# Fitting a minibinder to a Myroides marinus repeat protein

A cysteine sits near the start of a helix in this target, a tetratricopeptide repeat-containing protein from Myroides marinus. It shares the site with the N-terminal methionine, a leucine, several serines and a cluster of charged side chains. Here a 91-residue minibinder was altered one substitution at a time, and each variant was compared with its parent, the best design up to that step. All structures were computer models, and every effect on binding was predicted from them rather than measured.

Target sequence: MSIECIRHIENSCEIKQRLALEQESQNNYTVAINYYLEALGRIELLCSSYNAYIELGPSLYIQYIETSLKLAKLYKKEDHYDKYHAVIHKIKSFIINLKSTLNNNKTILNQLNSITEKIN

Starting binder: NKKEIEKKVAKEFLEILLEEVKEVKDDDDDDDDADKVIKFVKELAEKELVKTIEDLIMALIKIEDEVDNQILKKIIMALAKALAKILKELD

The predicted pose of the binder on its target:
């Protein structure tokens, strides 16, 4: 995946996250959920590329987790408990795999531990 | 060789997208978003604007932004993710 493609996807993702936060601040939770889903689709594209990880760094994986947590909170607020639990399960599985892959990066391991404490 | 494979894959995925969108339109004739995607796919094919998998991924993100139909958004992003996986295999 080229740097041009990576930057295009990242920019589109950033716009979607900004739109999601704006809608969330206005209590438009259904619309905010849709924008978070769009942002996550873009982050998942980036996570499939080794070159995207090299260009953006491990913060890409933190962005996936944090955006997924924002989505989960809105699902819970909208009483979509099955979707809430599904997202939480995906986050926990992702963190477990990431800890085993990035065991030499103390900074990101500390961030992952902090996030894990917040979601119990 | 890689360039010819990517062009063939991009063409095949445009055909898949067109078929999927036509099925959505057949279920809901009033879906303006389905017409947008059909027009978009035809323009890409006629103008040969998509020569690589990356070109198609970026085009799919663009049209996904321009539609509101959540079923169409899911179809478009599923195809983009499949393309990203194929691109990884070609590298």
């Amino acid at each position: 995946m080229s740097i041009e493609c990576i930057r295009h996807i990242e920019n589109s993702c950033e716009i979607k996250q900004r739109l999601a936060l704006e809608q969330e601040s206005q209590n438009n939770y259904t619309v905010a959920i849709n924008y978070y889903l769009e942002a996550l689709g873009r982050i998942e594209l980036l996570c499939s590329s080794y070159n995207a990880y090299i260009e953006l760094g491990p913060s890409l994986y933190i962005q996936y987790i944090e955006t997924s947590l924002k989505l989960a909170k809105l699902y819970k607020k909208e009483d979509h408990y099955d979707k809430y639990h599904a997202v939480i399960h995906k986050i926990k599985s992702f963190i477990i795999n990431l800890k085993s892959t990035l065991n030499n990066n103390k900074t990101i391991l500390n961030q992952l531990n902090s996030i894990t404490e917040k979601i119990n | 060789n890689k360039k010819e494979i990517e062009k063939k894959v991009a063409k095949e995925f445009l055909e898949i997208l067109l078929e999927e969108v036509k099925e959505v339109k057949d279920d809901d004739d009033d879906d303006d978003d389905a017409d947008k995607v059909i027009k978009f796919v035809k323009e890409l094919a006629e103008k040969e604007l998509v020569k690589t998998i990356e070109d198609l991924i970026m085009a799919l993100i663009k049209i996904e932004d321009e539609v509101d139909n959540q079923i169409l958004k899911k179809i478009i992003m599923a195809l983009a993710k499949a393309l990203a996986k194929i691109l990884k295999e070609l590298d």

The starting binder faced the target with its third and fourth helices. From helix 3, Glu54 and Met58 met the target's Cys5, while Glu64 and Asp65 paired with its Arg42. From helix 4, Met77, Ala80 and Lys81 gathered around the target's Leu45. All substitutions below were made in the binder.

## 1. Glu54Asp

Glu54Asp, in helix 3, scored above the starting design and became the parent. The shorter acid gave up a hydrogen bond to the side chain of target Ser2, but kept the one to its backbone and still lay against Met1, Ser2 and Cys5. Elsewhere, binder Ile57 reached target Cys5 and binder Met58 added contacts with target Glu4 and His8, while binder Ile61 left target Ile9 and Leu45. The shorter reach may have let the helix settle differently.

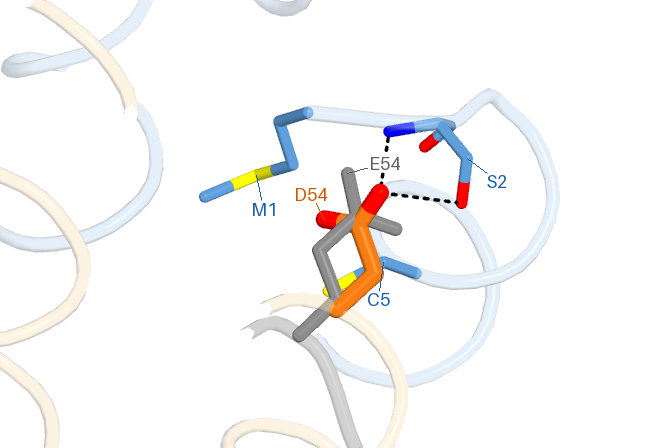
Glu54Asp beside Met1, Ser2 and Cys5, with the old side chain in gray, the new one in orange and target residues in blue. These views use one predicted model apiece and draw its polar contacts as dashes; the description keeps to bonds found in a majority of the models.

## 2. Lys73Trp

With Lys73Trp in helix 4, the design scored far below the parent. The lysine had formed a salt bridge with target Glu38, despite lying near the target's positive Lys16. The variant could not be placed reliably, so lost charge pairing and added bulk are only plausible causes.

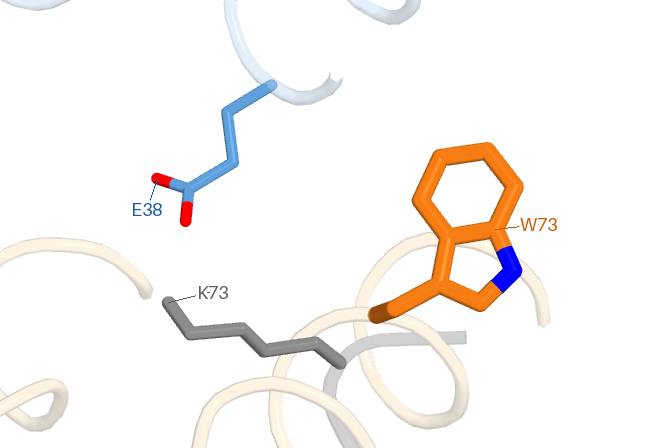
Lys73Trp laid onto the parent's pose, with target Glu38.

## 3. Asp65Leu

Asp65Leu, in helix 3, scored below the parent. The aspartate had hydrogen-bonded to target Ser12 and formed salt bridges with Lys16 and Arg42, whereas leucine merely rested against Ser12 and Lys16. Binder Glu64 picked up a bridge to target Lys16, apparently too little to replace an acid that served both positive groups.

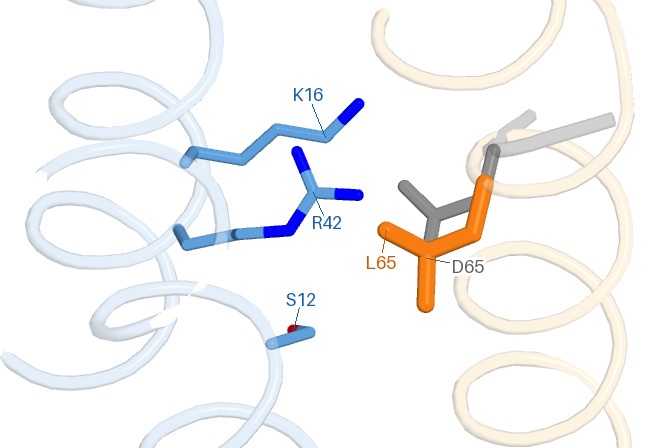
Asp65Leu with target Ser12, Lys16 and Arg42.

## 4. Leu87Ile

Near the end of helix 4, Leu87Ile scored below the parent. Leucine had leaned on target Met1, and isoleucine, which branches closer to the backbone, only grazed it. That thinner contact need not have been the cause of the drop.

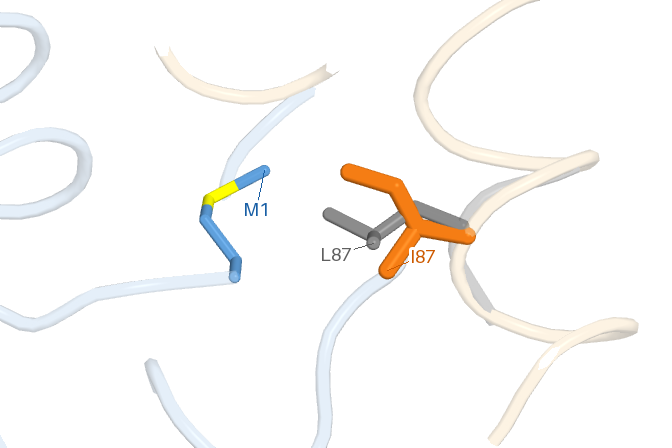
Leu87Ile next to target Met1.

## 5. Met58Lys

The helix 3 substitution Met58Lys scored far below the parent. Methionine had lain across target Glu4, Cys5 and His8. Lysine kept the Cys5 and His8 contacts and even made a salt bridge with Glu4. A charged group pays to shed its surrounding water, and here that cost may have exceeded what the bridge returned.

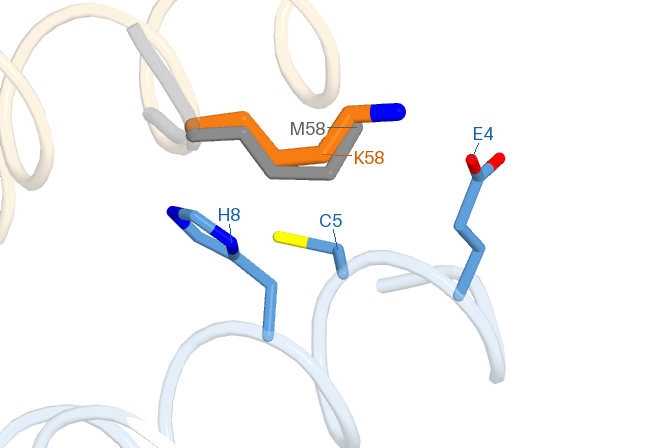
Met58Lys with target Glu4, Cys5 and His8.

## 6. Lys88Glu

Lys88Glu reversed a charge late in helix 4 and scored above the parent. Lysine had only brushed target Ser48. Glutamate engaged the same stretch more fully, resting against target Ser49 and hydrogen-bonding to both that serine and the backbone of Tyr50. A carboxylate can accept hydrogen bonds from hydroxyls and backbone amides, which lysine cannot, and this probably explains the gain. The new parent carried Glu54Asp + Lys88Glu.

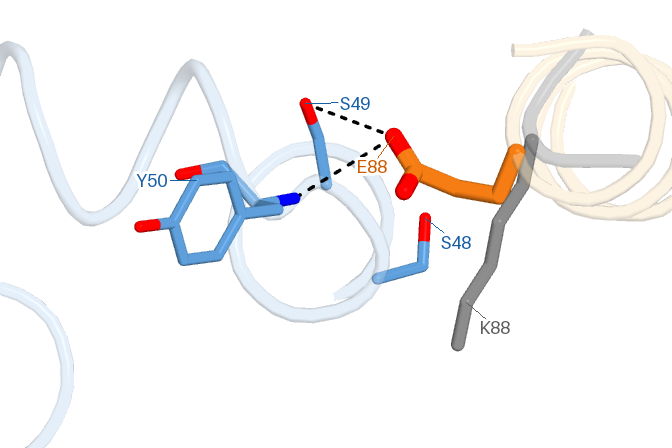
Lys88Glu beside target Ser48, Ser49 and Tyr50.

## 7. Glu88Tyr

At the same position, Glu88Tyr scored far below the parent. The new ring touched target Tyr50, but the glutamate's hydrogen bonds were gone, and binder Ile61, Met77 and Lys81 each lost some contact with the target. Aromatic contact seemed a poor exchange for polar anchoring.

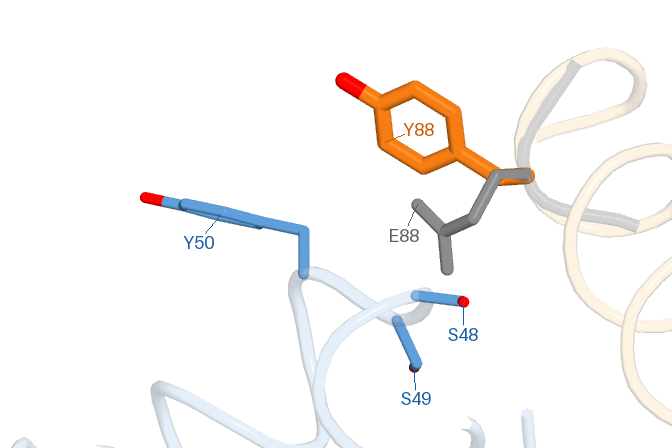
Glu88Tyr with target Ser48, Ser49 and Tyr50.

## 8. Ala84Lys

Ala84Lys, one turn back along helix 4, scored far below the parent. Alanine had sat at the edge of contact with target Met1, Leu45 and Ser48. Lysine pressed against Met1, Leu45 and Ser49 and hydrogen-bonded to Ser48. Meanwhile, binder Glu88 lost its bond to the target's Tyr50 backbone, and binder Met77 and Lys81 lost packing against target Gly41 and Glu44, respectively. The long side chain probably made room at its neighbors' expense.

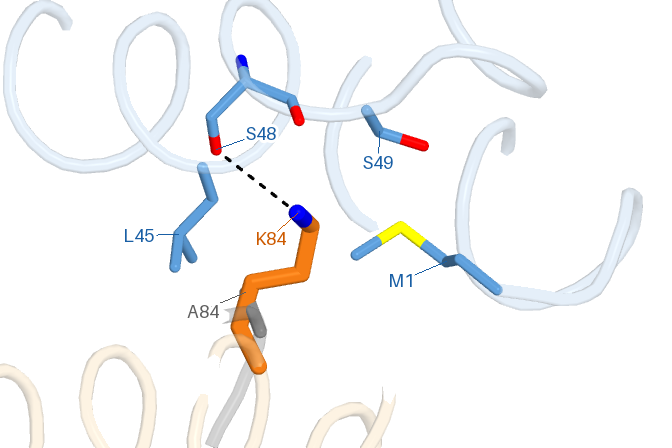
Ala84Lys among target Met1, Leu45, Ser48 and Ser49.

## 9. Met58Lys

Repeated on the parent that now carried Glu88, Met58Lys again scored far below it. Lysine once more swapped methionine's packing against target Glu4 for a salt bridge, and this time binder Asp54 also lost touch with target Cys5. The repeat supported the idea that this patch prefers an uncharged cover.

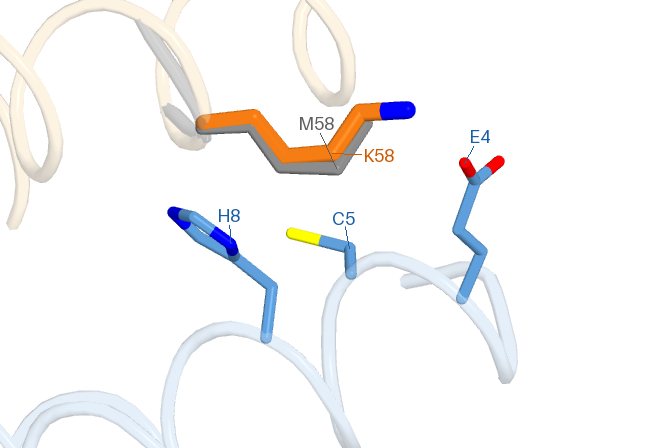
Met58Lys against target Glu4, Cys5 and His8.

## 10. Glu23Lys

Glu23Lys, in helix 1, scored about level with the parent and was not kept. Neither side chain made lasting contact with the target, which likely explains why a full charge reversal mattered so little.

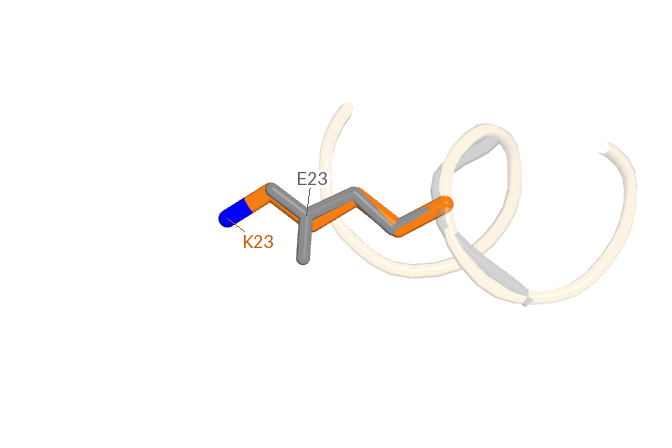
Glu23Lys, with no target residue near enough to draw.

## 11. Ile57Arg

Back in helix 3, Ile57Arg scored far below the parent. Isoleucine had given target Cys5 a compact nonpolar partner. The arginine variant yielded no dependable arrangement, so its contacts are unknown, though a long, charged side chain would plausibly fit badly there.

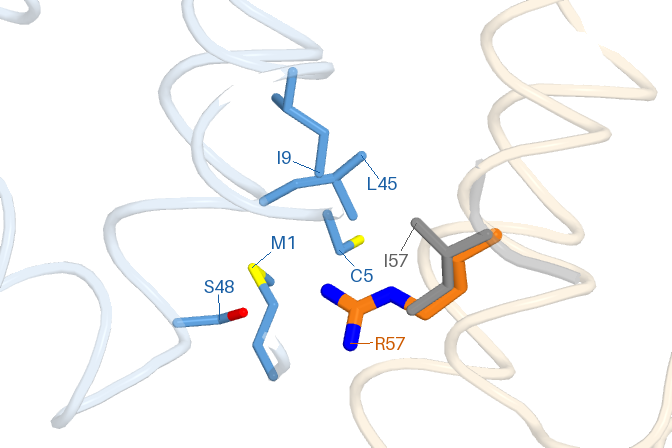
Ile57Arg with target Met1, Cys5, Ile9, Leu45 and Ser48.

## 12. Leu87Val

Leu87Val scored on a par with the parent, which kept its leucine. The smaller valine had no consistent contact with target Met1 or anything else across the interface. Touching Met1 from this position therefore looked dispensable, and the contacts do not explain why isoleucine fared worse on an earlier parent.

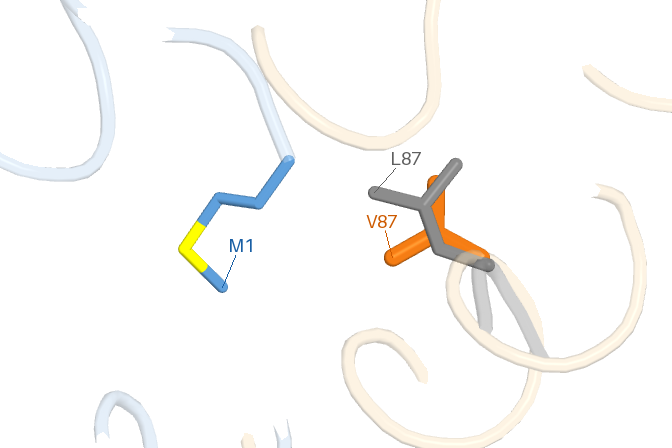
Leu87Val near target Met1.

## 13. Glu88Gln

Exchanging an acid for its amide, Glu88Gln scored below the parent. Glutamine preserved the hydrogen bond to the target's Tyr50 backbone but lost its hold on Ser49, and binder Met77 slipped off target Leu45. Since the two side chains are nearly the same shape, the carboxylate itself appeared to matter.

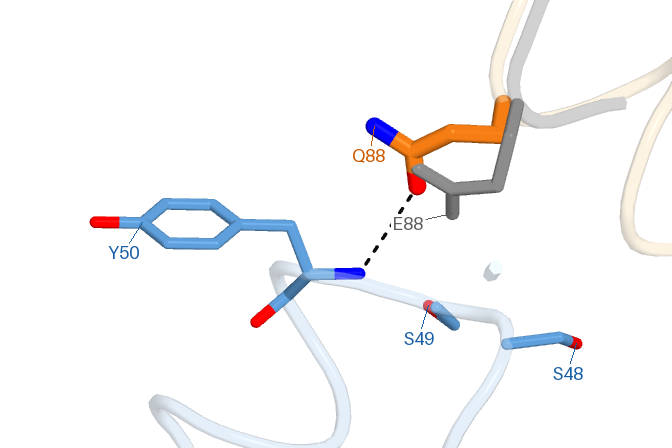
Glu88Gln beside target Ser48, Ser49 and Tyr50.

## 14. Glu88Phe

Glu88Phe scored far below the parent. Like tyrosine, phenylalanine lay against target Tyr50 and made none of the glutamate's hydrogen bonds. A new contact between binder Ile61 and target Leu45 did not rescue it. The series suggested a graded preference: glutamine kept part of the hydrogen bonding and fell less far than the rings, which kept none.

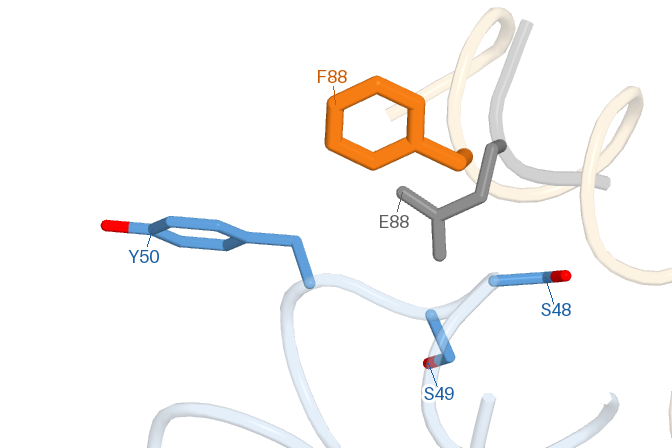
Glu88Phe with target Ser48, Ser49 and Tyr50.

## 15. Asp54Leu

The Asp54Leu variant scored far below the parent. Aspartate had nestled among target Met1, Ser2 and Cys5 and hydrogen-bonded to the Ser2 backbone. Leucine has a similar branched outline but cannot make that bond. This is a likely reason, although the modelling gave no trustworthy placement in which to check it.

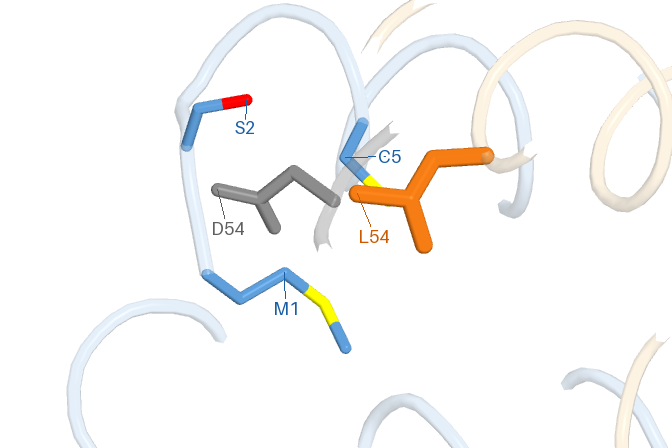
Asp54Leu laid onto the parent's pose, with target Met1, Ser2 and Cys5.

## 16. Leu87Phe

Leu87Phe scored far below the parent. The ring touched target Met1, as leucine had. Among the shifts elsewhere, binder Ile61 left target His8 and met Leu45, and binder Glu88 settled against target Tyr50. Extra bulk may have nudged the interface, but the contacts offer no clear reason for so large a fall.

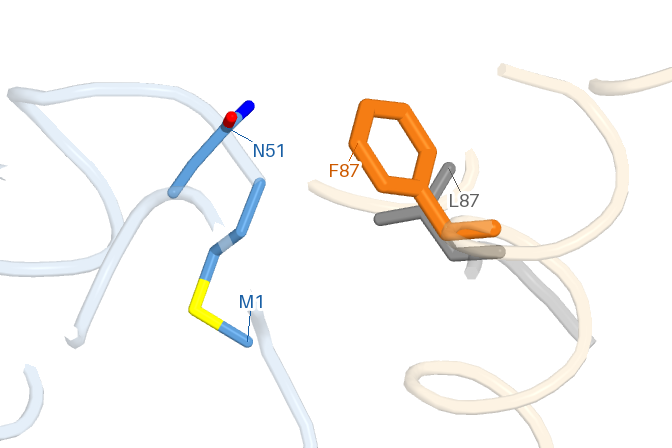
Leu87Phe with target Met1 and Asn51.

## 17. Glu64Asp

In helix 3, Glu64Asp scored above the parent and was carried forward. Both acids formed a salt bridge with target Arg42 while sitting near the like-charged Glu38. The visible difference lay with binder Ile61, which left target Arg42 for Leu45. The shorter acid may have preserved the charge pairing while allowing a better fit nearby.

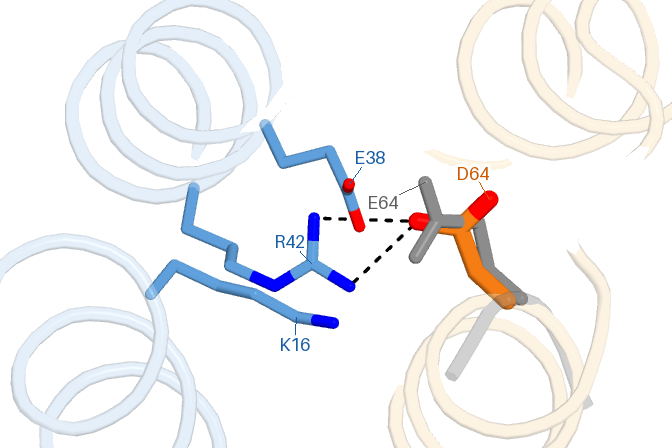
Glu64Asp with target Lys16, Glu38 and Arg42.

## 18. Asp64Ile

Asp64Ile scored far below the new parent. Isoleucine scarcely reached target Glu38 and Arg42, so the salt bridge disappeared along with the like-charge repulsion. Binder Met77, Ala80 and Lys81 also came away from target Leu45. The bridge was apparently worth more than the repulsion cost, and may have helped keep helix 4 seated.

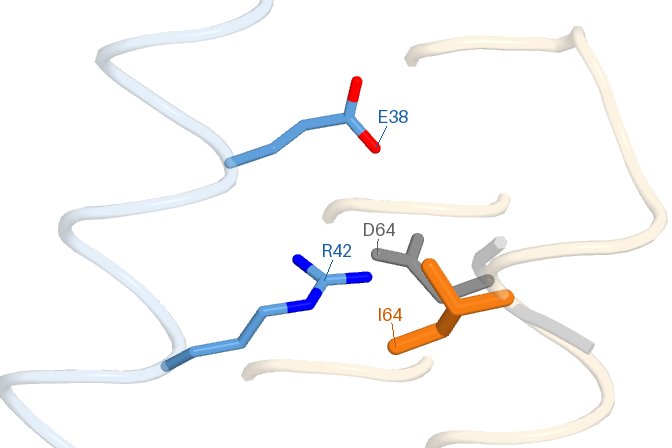
Asp64Ile near target Glu38 and Arg42.

## 19. Lys81Tyr

Lys81Tyr, in helix 4, scored about the same as the parent and was not adopted. Tyrosine stayed against target Glu44 and Leu45, trading lysine's salt bridge with Glu44 for packing and a backbone hydrogen bond at Gly41. Binder Met77, however, lost contact with target Gly41 and Leu45. The gains and losses may have roughly cancelled.

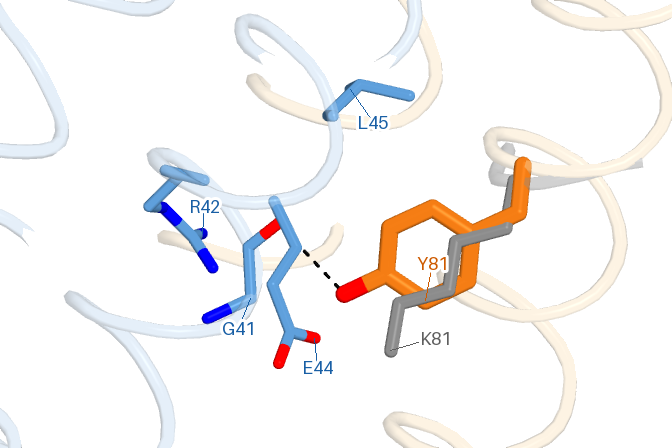
Lys81Tyr with target Gly41, Arg42, Glu44 and Leu45.

## The resulting design

The best design came from step 17 and carried Glu54Asp + Glu64Asp + Lys88Glu. It scored far above the starting binder, and its interface was predicted with confidence.

Final binder: NKKEIEKKVAKEFLEILLEEVKEVKDDDDDDDDADKVIKFVKELAEKELVKTIDDLIMALIKIDDEVDNQILKKIIMALAKALAKILEELD

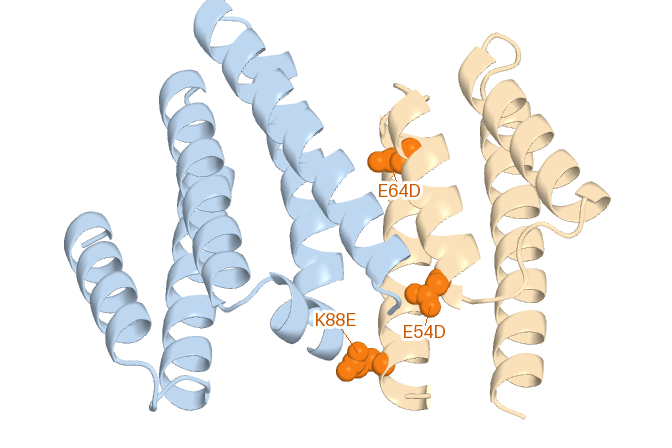
The final complex, with the target in pale blue, the binder in pale orange and the side chains that differ from the start as orange spheres.

## What this target wants from a binder

The predictions favored acidic side chains in three areas. Binder position 54 did best as aspartate, bonded to the backbone of target Ser2. Aspartates at binder positions 64 and 65 met the target's Arg42, with Asp65 also reaching target Lys16 and Ser12. Binder position 88 preferred glutamate, beside target Ser49 and the Tyr50 backbone. At both 54 and 64, the shorter acid outscored the longer one.

Among these anchors, the favored design kept nonpolar contacts: binder Ile57 and Met58 over target Cys5, and binder Ile61, Met77 and Ala80 around target Leu45, though those last three were never substituted. The predictions also favored keeping the binder's small Ala84 and its Lys73, opposite target Glu38. There was some freedom at binder position 81, which accepted tyrosine, and at 87, which accepted valine but not isoleucine or phenylalanine.

The models argued against replacing the interface acids with nonpolar or aromatic side chains, and against putting long, positive ones at binder positions 57, 58 or 84. Even a new salt bridge or hydrogen bond could come with weaker predicted binding, so each is best judged together with what it displaces.